Client: How does a binder grip a β-sheet that mixes greasy side chains, charged ones and exposed backbone? My target is the U3 small nucleolar ribonucleoprotein protein IMP4, and I have a 91-residue minibinder.

Target: MIVSHFPHGPTAFFTLNNVVLRHDIKDHGTVSEAFPHLIFHNFTSKLGKRTADVLKYLFPVPKADSKRVMTFANENDFISFRHHVYVKTSHKDVQLAEVGPRFEMKLYQIKAGTVELGDADTEWVLRPYQNTAKKRTQL

Starting design: GPRVRSVARYESDSRIRVLIDYEDDDGLIIEFDVVYDARTGEALSAVAQLRPSEFGSDAAVMRAVRKALILSSEFTRRARRLWRRVRRARQ

Structure prediction before any mutation:
């Protein structure tokens, strides 16, 4: 998955894993046309905040009454994506329902420019040693 | 402080269902009902019932929803680690 911000970048590159499409989710909820609220959990490093910003600006600012929520949760440099809706089921009860898709994302590169710039500088790249025996996290 | 009030776990050959009751310091009650694939450990369904301590605004409901989704992510992570350890022990 490639996320590129027009007109000047940045561009972020992710591998996707464990993809579950919406129609494969048992008892999935319905999706409205409202813009989703966004949750970024455990993006605390400089790279993590940069990555969260890259993802955040894909989405317009939601209205306060939007019932859609997208969650990006960092777990040891794997970003878990989930999409839910919530519904008030009574005067004191709220139900969350997953609408999908579900997947895990792994950041492997950020470029300073758009995907169309031939000479865009690499801002960050995942190195093999960063992901091996030392179990060092970057996000 | 915030605490898990109860945990119930139900297993079959194909499915594992976990029910978790959680309460925070503000009196928010969250009831998680998660079904996992017994072979892969993947969450097949995840439903939460939220009882916020206070109703009135979309912001208050959204704060409760945010907490529930963050906790759901953390519980899923812990469950996957336990799942991997159990599978390894059975091999």
């Amino acid at each position: 998955m490639i996320v590129s911000h027009f007109p000047h970048g940045p561009t972020a590159f992710f591998t996707l894993n464990n993809v579950v499409l919406r129609h494969d989710i048992k008892d999935h909820g319905t999706v409205s046309e409202a813009f989703p609220h966004l949750i970024f959990h455990n993006f605390t490093s400089k790279l993590g905040k940069r990555t969260a910003d890259v993802l955040k600006y894909l989405f317009p600012v939601p209205k306060a009454d939007s019932k859609r929520v997208m969650t990006f949760a960092n777990e040891n440099d794997f970003i878990s994506f989930r999409h839910h809706v919530y519904v008030k089921t009574s005067h004191k009860d709220v139900q969350l329902a997953e609408v999908g898709p579900r997947f895990e994302m792994k950041l492997y590169q950020i470029k300073a420019g758009t995907v169309e710039l031939g000479d865009a500088d690499t801002e960050w790249v995942l190195r093999p040693y960063q992901n091996t025996a030392k179990k060092r996290t970057q996000l | 402080g915030p605490r898990v009030r109860s945990v119930a776990r139900y297993e079959s050959d194909s499915r594992i269902r976990v029910l978790i009751d959680y309460e925070d310091d503000d009196g928010l009650i969250i009831e998680f009902d998660v079904v996992y694939d017994a072979r892969t450990g993947e969450a097949l369904s995840a439903v939460a019932q939220l009882r916020p301590s206070e109703f009135g605004s979309d912001a208050a409901v959204m704060r409760a929803v945010r907490k529930a989704l963050i906790l759901s992510s953390e519980f899923t992570r812990r469950a996957r680690r336990l799942w991997r350890r159990v599978r390894r022990a059975r091999q």

Consultant: It has to cover nonpolar surface without stranding polar groups. Yours lays strand 4 along the sheet's edge and helix 1 across its face. Every structure and outcome here is computed, not measured. Each mutant is built on and compared with the working design, the best binder so far.

Client: Binder Leu50, in strand 4, packs against target Val94 and shares a backbone hydrogen bond with it. Is L50V neutral for binding?

Consultant: Yes, it is predicted to be neutral. Valine keeps the backbone bond and leans on target Leu96 instead, perhaps an even trade. The working design keeps leucine.

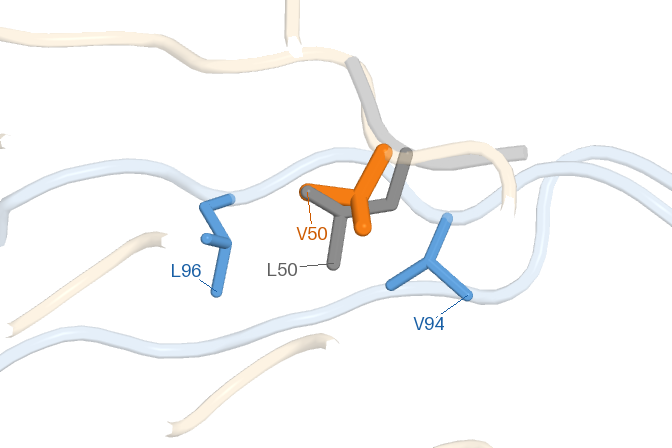
L50V beside target Val94 and Leu96, with the old side chain gray, the new one orange and target residues blue. Here and below, any dashes link polar atoms that lie close in one sampled model; some don't hold up in repeat predictions, and the text doesn't count them.

Client: On the same strand, Val47 rests on target Gln95. V47M would impair recognition: true?

Consultant: Not true; predicted recognition stays steady. Methionine touches the same glutamine, so its length seems to add little.

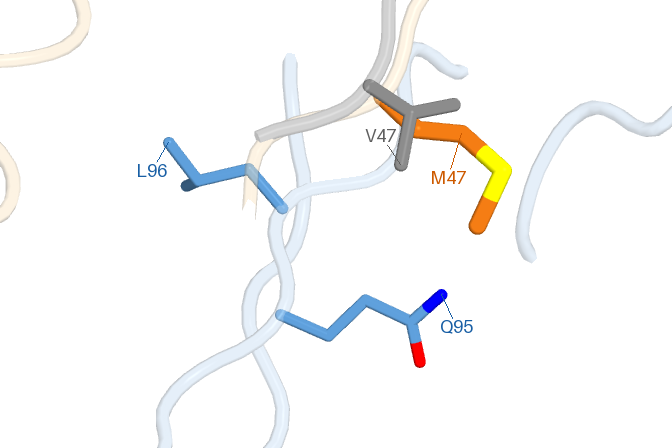
V47M with target Gln95 and Leu96.

Client: Binder Thr76, in helix 1, has no lasting target contact. What does T76D do to binding?

Consultant: It strengthens predicted binding and enters the working design. Aspartate forms salt bridges with target Arg82 and Arg102. Binder Glu42 and Ala43 let go of Arg102, and binder Arg80 no longer sits close to Arg82. Better charge matching plausibly helps in this background.

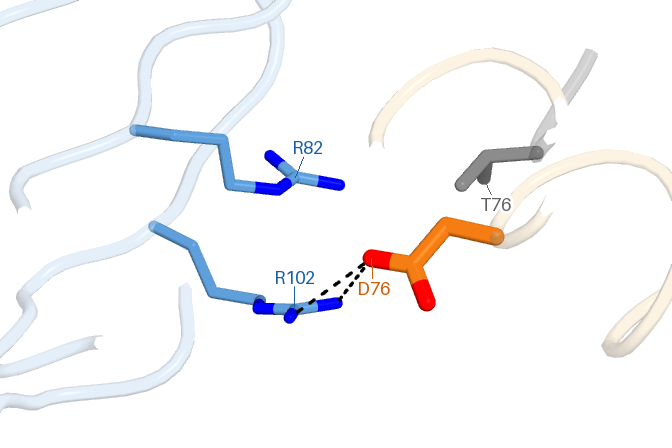
T76D with target Arg82 and Arg102.

Client: Leu69, in that helix, contacts target Ile39, Val69, His84 and Leu96. Is L69A neutral?

Consultant: No, it is predicted to be beneficial, and it is carried forward. Alanine only grazes those residues, while binder Ala46 gains contact with target Glu98 and binder Ala48 loses its packing against Leu96. Less bulk may let the helix and strand settle more comfortably.

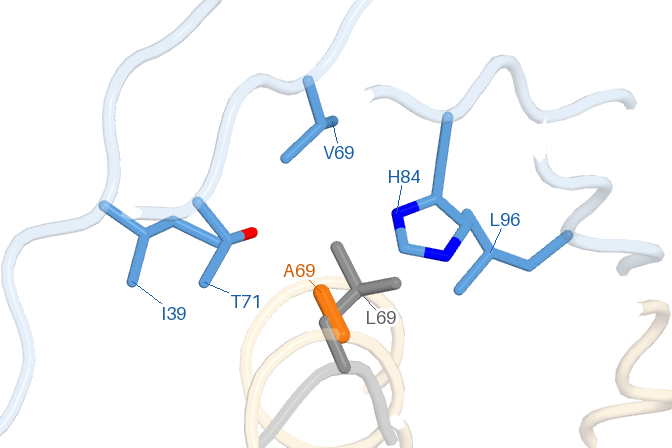
L69A among target Ile39, Val69, Thr71, His84 and Leu96.

Client: A helical turn away, Val65 lies against target Tyr86. V65E would impair recognition: true?

Consultant: True, predicted recognition is far worse, and the binder sits differently. Glutamate hydrogen-bonds to target Thr71 and lies against Ile39 and Leu96. Placing a charge among such greasy groups is probably costly. Valine stays.

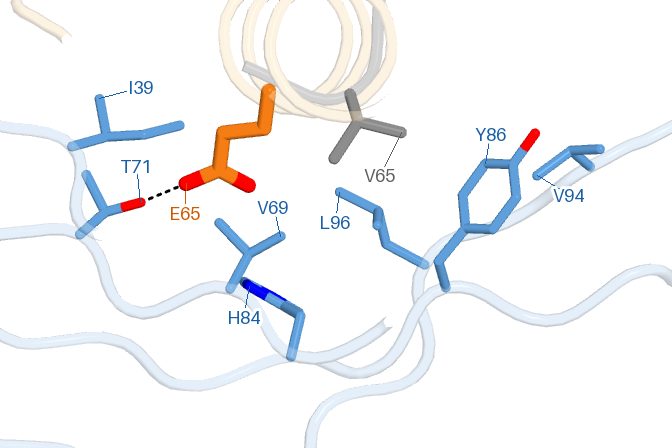
V65E with target Ile39, Thr71, Tyr86, Leu96 and their neighbours.

Client: Binder Tyr36, in strand 3, has no stable target contact, and loop residue Pro52 brushes target Lys92. What does Y36L/P52R do?

Consultant: It strengthens modelled binding, and both mutations join the working design. Leu36 makes no steady contact either, but Arg52 pairs its backbone with Lys92. Binder Phe55 gains backbone hydrogen bonds to target Lys88 and His91, plus contact with Asp93. Replacing proline frees a backbone NH and may help the loop fit, though neither mutation is tested alone.

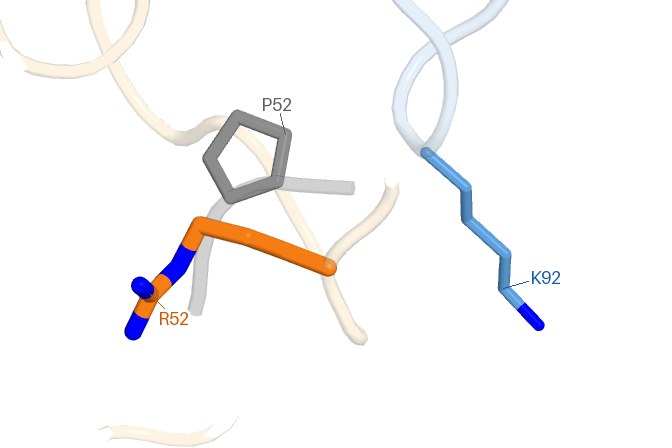
P52R with target Lys92.

Client: Binder Ser73, in helix 1, skims target Ala73, Ser80 and Arg82. Is S73V neutral?

Consultant: Yes, neutral in the prediction. Valine packs against target Ala73, apparently too small a gain to matter, so serine remains.

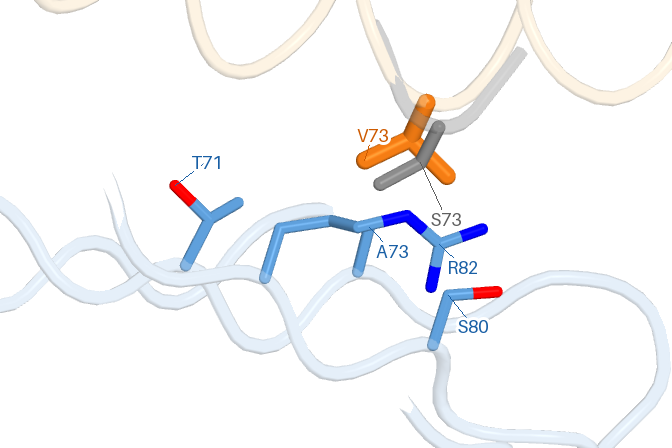
S73V with target Thr71, Ala73, Ser80 and Arg82.

Client: Binder Leu50 still holds target Val94, while helix residue Ala68 hardly reaches target Leu96. L50V/A68I would impair recognition: true?

Consultant: True, predicted recognition is impaired, and the pair is dropped. Val50 keeps the Val94 contacts, while binder Ile68 and Val65 both meet Leu96. Since L50V is neutral in the starting design, crowding by isoleucine is the likelier cause, but this mutant does not isolate it.

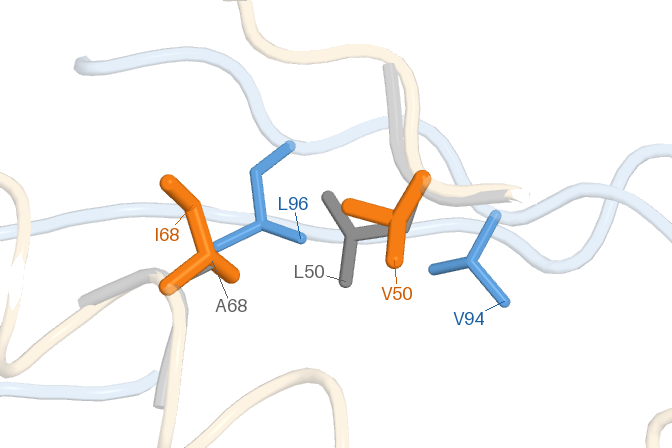
L50V/A68I with target Val94 and Leu96.

Client: Binder Ala48, in strand 4, pairs its backbone with target Leu96. What does A48S do?

Consultant: Nothing notable; computed binding holds steady. Serine keeps that hydrogen bond, which needs no side-chain atoms.

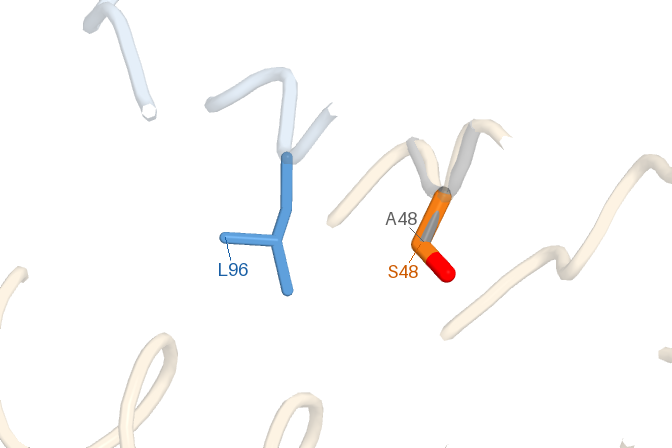
A48S with target Leu96.

Client: In helix 1, Arg66 touches target Ile39, and Ser73 lies just within reach of target Ala73, Ser80 and Arg82. Is R66F/S73E neutral?

Consultant: Yes, it is modelled as neutral. Phenylalanine spreads over target His37, Ile39 and Val69, while glutamate meets Ala73 and hydrogen-bonds to Ser80. The added contacts bring no net advantage, though opposing effects could be hidden in the pair.

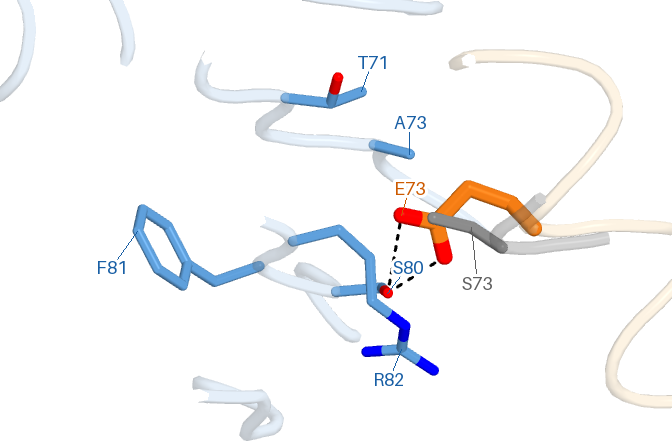
S73E with target Thr71, Ala73, Ser80, Phe81 and Arg82.

Client: Back to binder Leu50 and its pairing with target Val94. L50P would impair recognition: true?

Consultant: Not true; recognition is expected to stay steady. Proline often disrupts strands, but here it packs against target Val94 and Leu96 and retains the backbone bond, presumably through its carbonyl, since it has no NH.

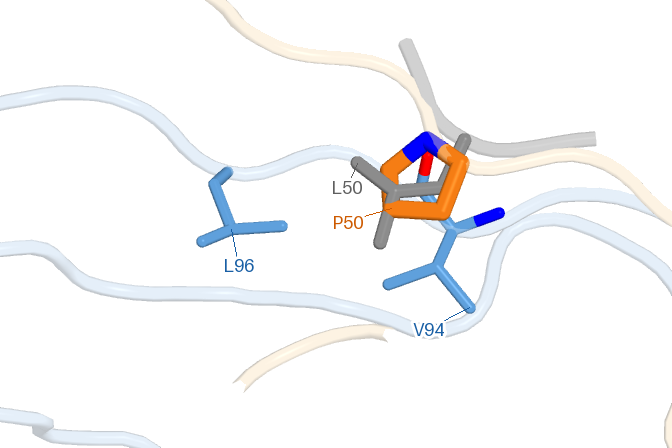
L50P with target Val94 and Leu96.

Client: Binder Ser6, in strand 1, makes no persistent target contact. What does S6G do?

Consultant: Nothing notable to predicted binding. Glycine makes none either, and distance from the interface probably explains the tolerance.

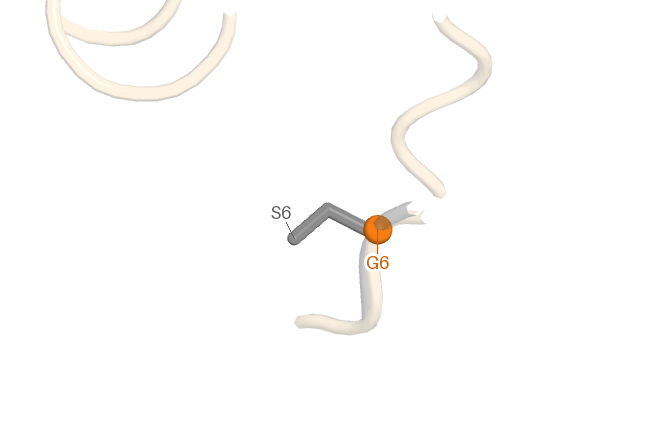
S6G, with no target residue near enough to draw.

Client: Binder Ser72, in helix 1, lightly touches target His84. Is S72H neutral?

Consultant: Yes, by prediction. Histidine hydrogen-bonds to His84 and packs against it and target Glu98. The cost of stripping water from these polar groups may cancel the gain.

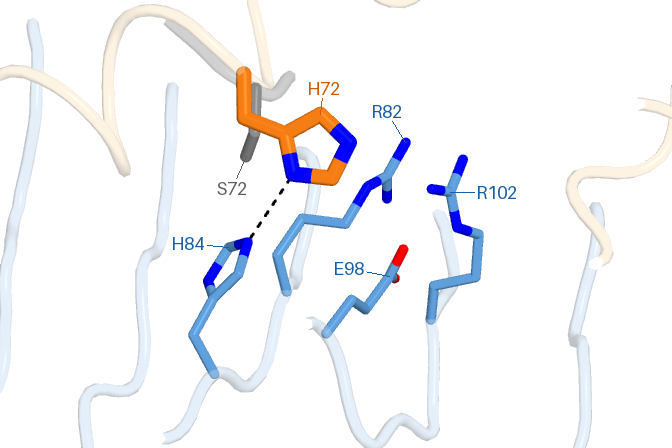
S72H with target Arg82, His84, Glu98 and Arg102.

Client: Binder Gln49, in strand 4, lies against target Gln95. Q49V would impair recognition: true?

Consultant: Not true; modelled recognition stays steady. Valine merely brushes target Asp93 and Val94, suggesting that the glutamine's packing is dispensable.

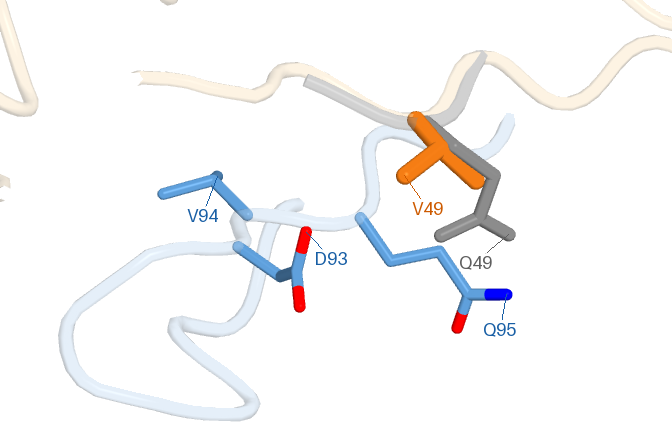
Q49V with target Asp93, Val94 and Gln95.

Client: Binder Glu42, in a loop, now rests on target Val20. What does E42V do?

Consultant: Nothing notable; predicted binding holds. Valine keeps that contact, so the charge seems unnecessary here.

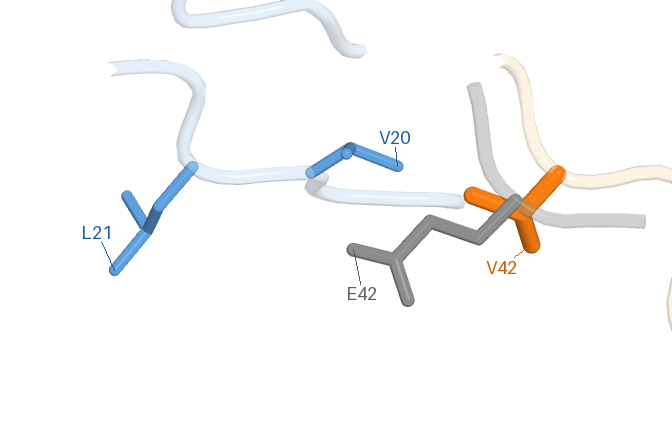
E42V with target Val20 and Leu21.

Client: Binder Asp76 bridges target Arg82 and Arg102. Is the reversal, D76T, neutral?

Consultant: Yes, it is predicted to be neutral, although threonine loses both salt bridges and scarcely reaches Arg82. The mutations adopted since T76D may make those bridges less important, but the contacts don't explain the difference. Aspartate stays in the working design.

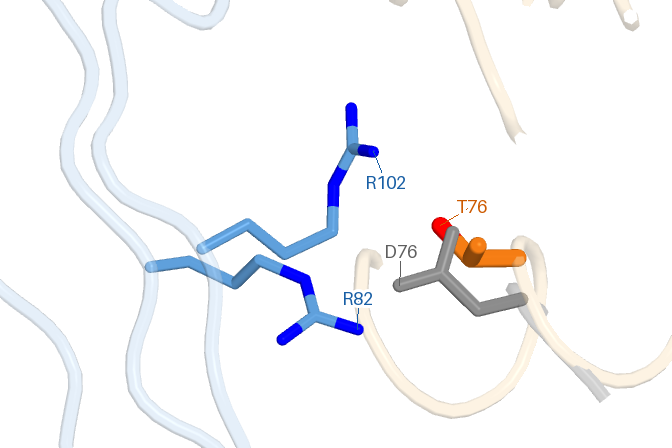
D76T with target Arg82 and Arg102.

Client: Binder Ile70, in helix 1, sits against target Ile39 and His41. I70Q would impair recognition: true?

Consultant: Not true; computed recognition is about the same. Glutamine reaches both residues, its methylene groups perhaps standing in for isoleucine.

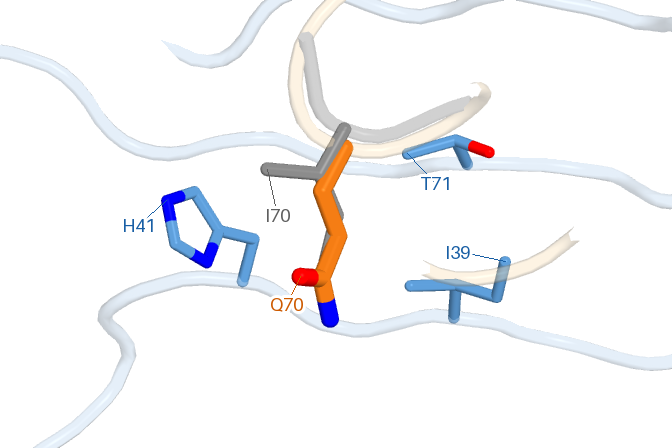
I70Q with target Ile39, His41 and Thr71.

Client: Binder Ala48 holds target Leu96 through the backbone. What does A48M do?

Consultant: Nothing notable; expected binding holds steady. Methionine keeps the bond and adds packing against target His84 and Leu96. With alanine, serine and methionine faring alike, the backbone appears to be what counts.

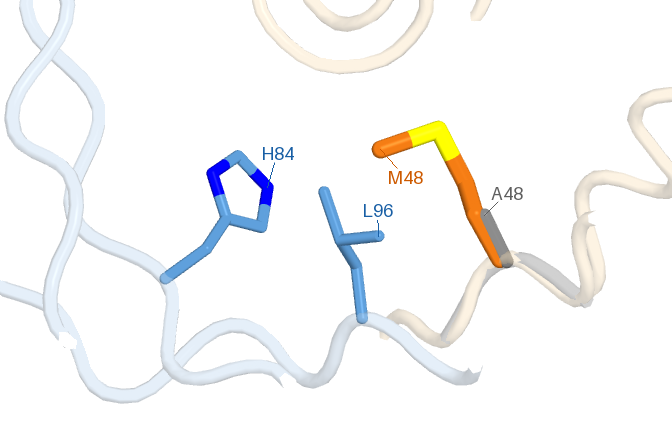
A48M with target His84 and Leu96.

Client: Binder Ala43, in a loop, grazes target Val20 and Arg102. Is A43D neutral?

Consultant: Yes, neutral as modelled. Aspartate forms a salt bridge with Arg102, but binder Glu42 leaves Val20, and binder Glu74 and Asp76 come near target Glu75 and Glu98, respectively. Those like charges may offset the bridge.

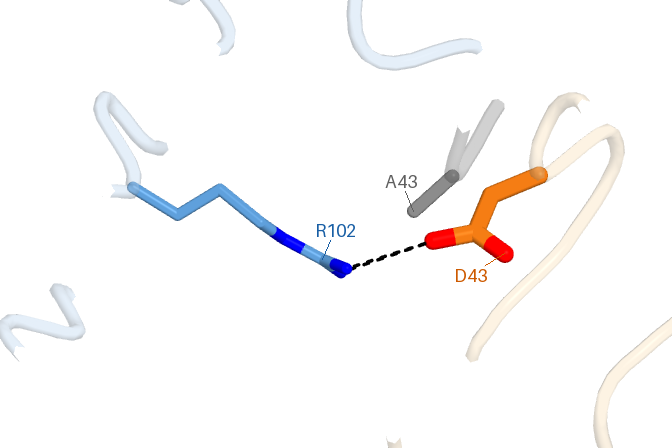
A43D with target Arg102.

Client: Which design comes out best overall?

Consultant: The working design carrying Y36L/P52R/L69A/T76D. It is predicted to bind far better than the start, with a confidently modelled interface.

Final design: GPRVRSVARYESDSRIRVLIDYEDDDGLIIEFDVVLDARTGEALSAVAQLRRSEFGSDAAVMRAVRKAAILSSEFDRRARRLWRRVRRARQ

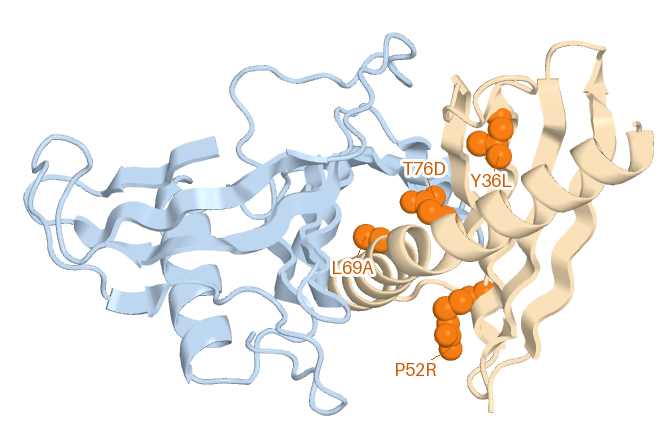
The final complex, with the target pale blue, the binder pale orange and side chains that differ from the start as orange spheres.

Client: So what does this target want from a binder?

Consultant: The predictions favor backbone pairing along the sheet's edge: binder positions 46, 48, 50 and 52 with target Glu98, Leu96, Val94 and Lys92. Side chains at 47 through 50 tolerate the single changes tried. Arginine in place of proline at 52 is favored together with Leu36, with binder Phe55 lying over target Lys92 to Val94.

On the helix, the favored design sets nonpolar Val61, Met62 and Val65 around target Tyr86, although only 65 is probed. Binder Arg66 and Ile70 cover target Ile39, and position 69 does better with alanine than leucine. At the rim, binder Asp76 meets target Arg82 and Arg102, with a benefit that depends on background, and binder Arg77 pairs with target Glu75.

The predictions argue against glutamate at 65 and, less certainly, bulk at 68. They also give little reason to add contacts for their own sake, since extra packing or polar bonds often leave modelled binding unchanged.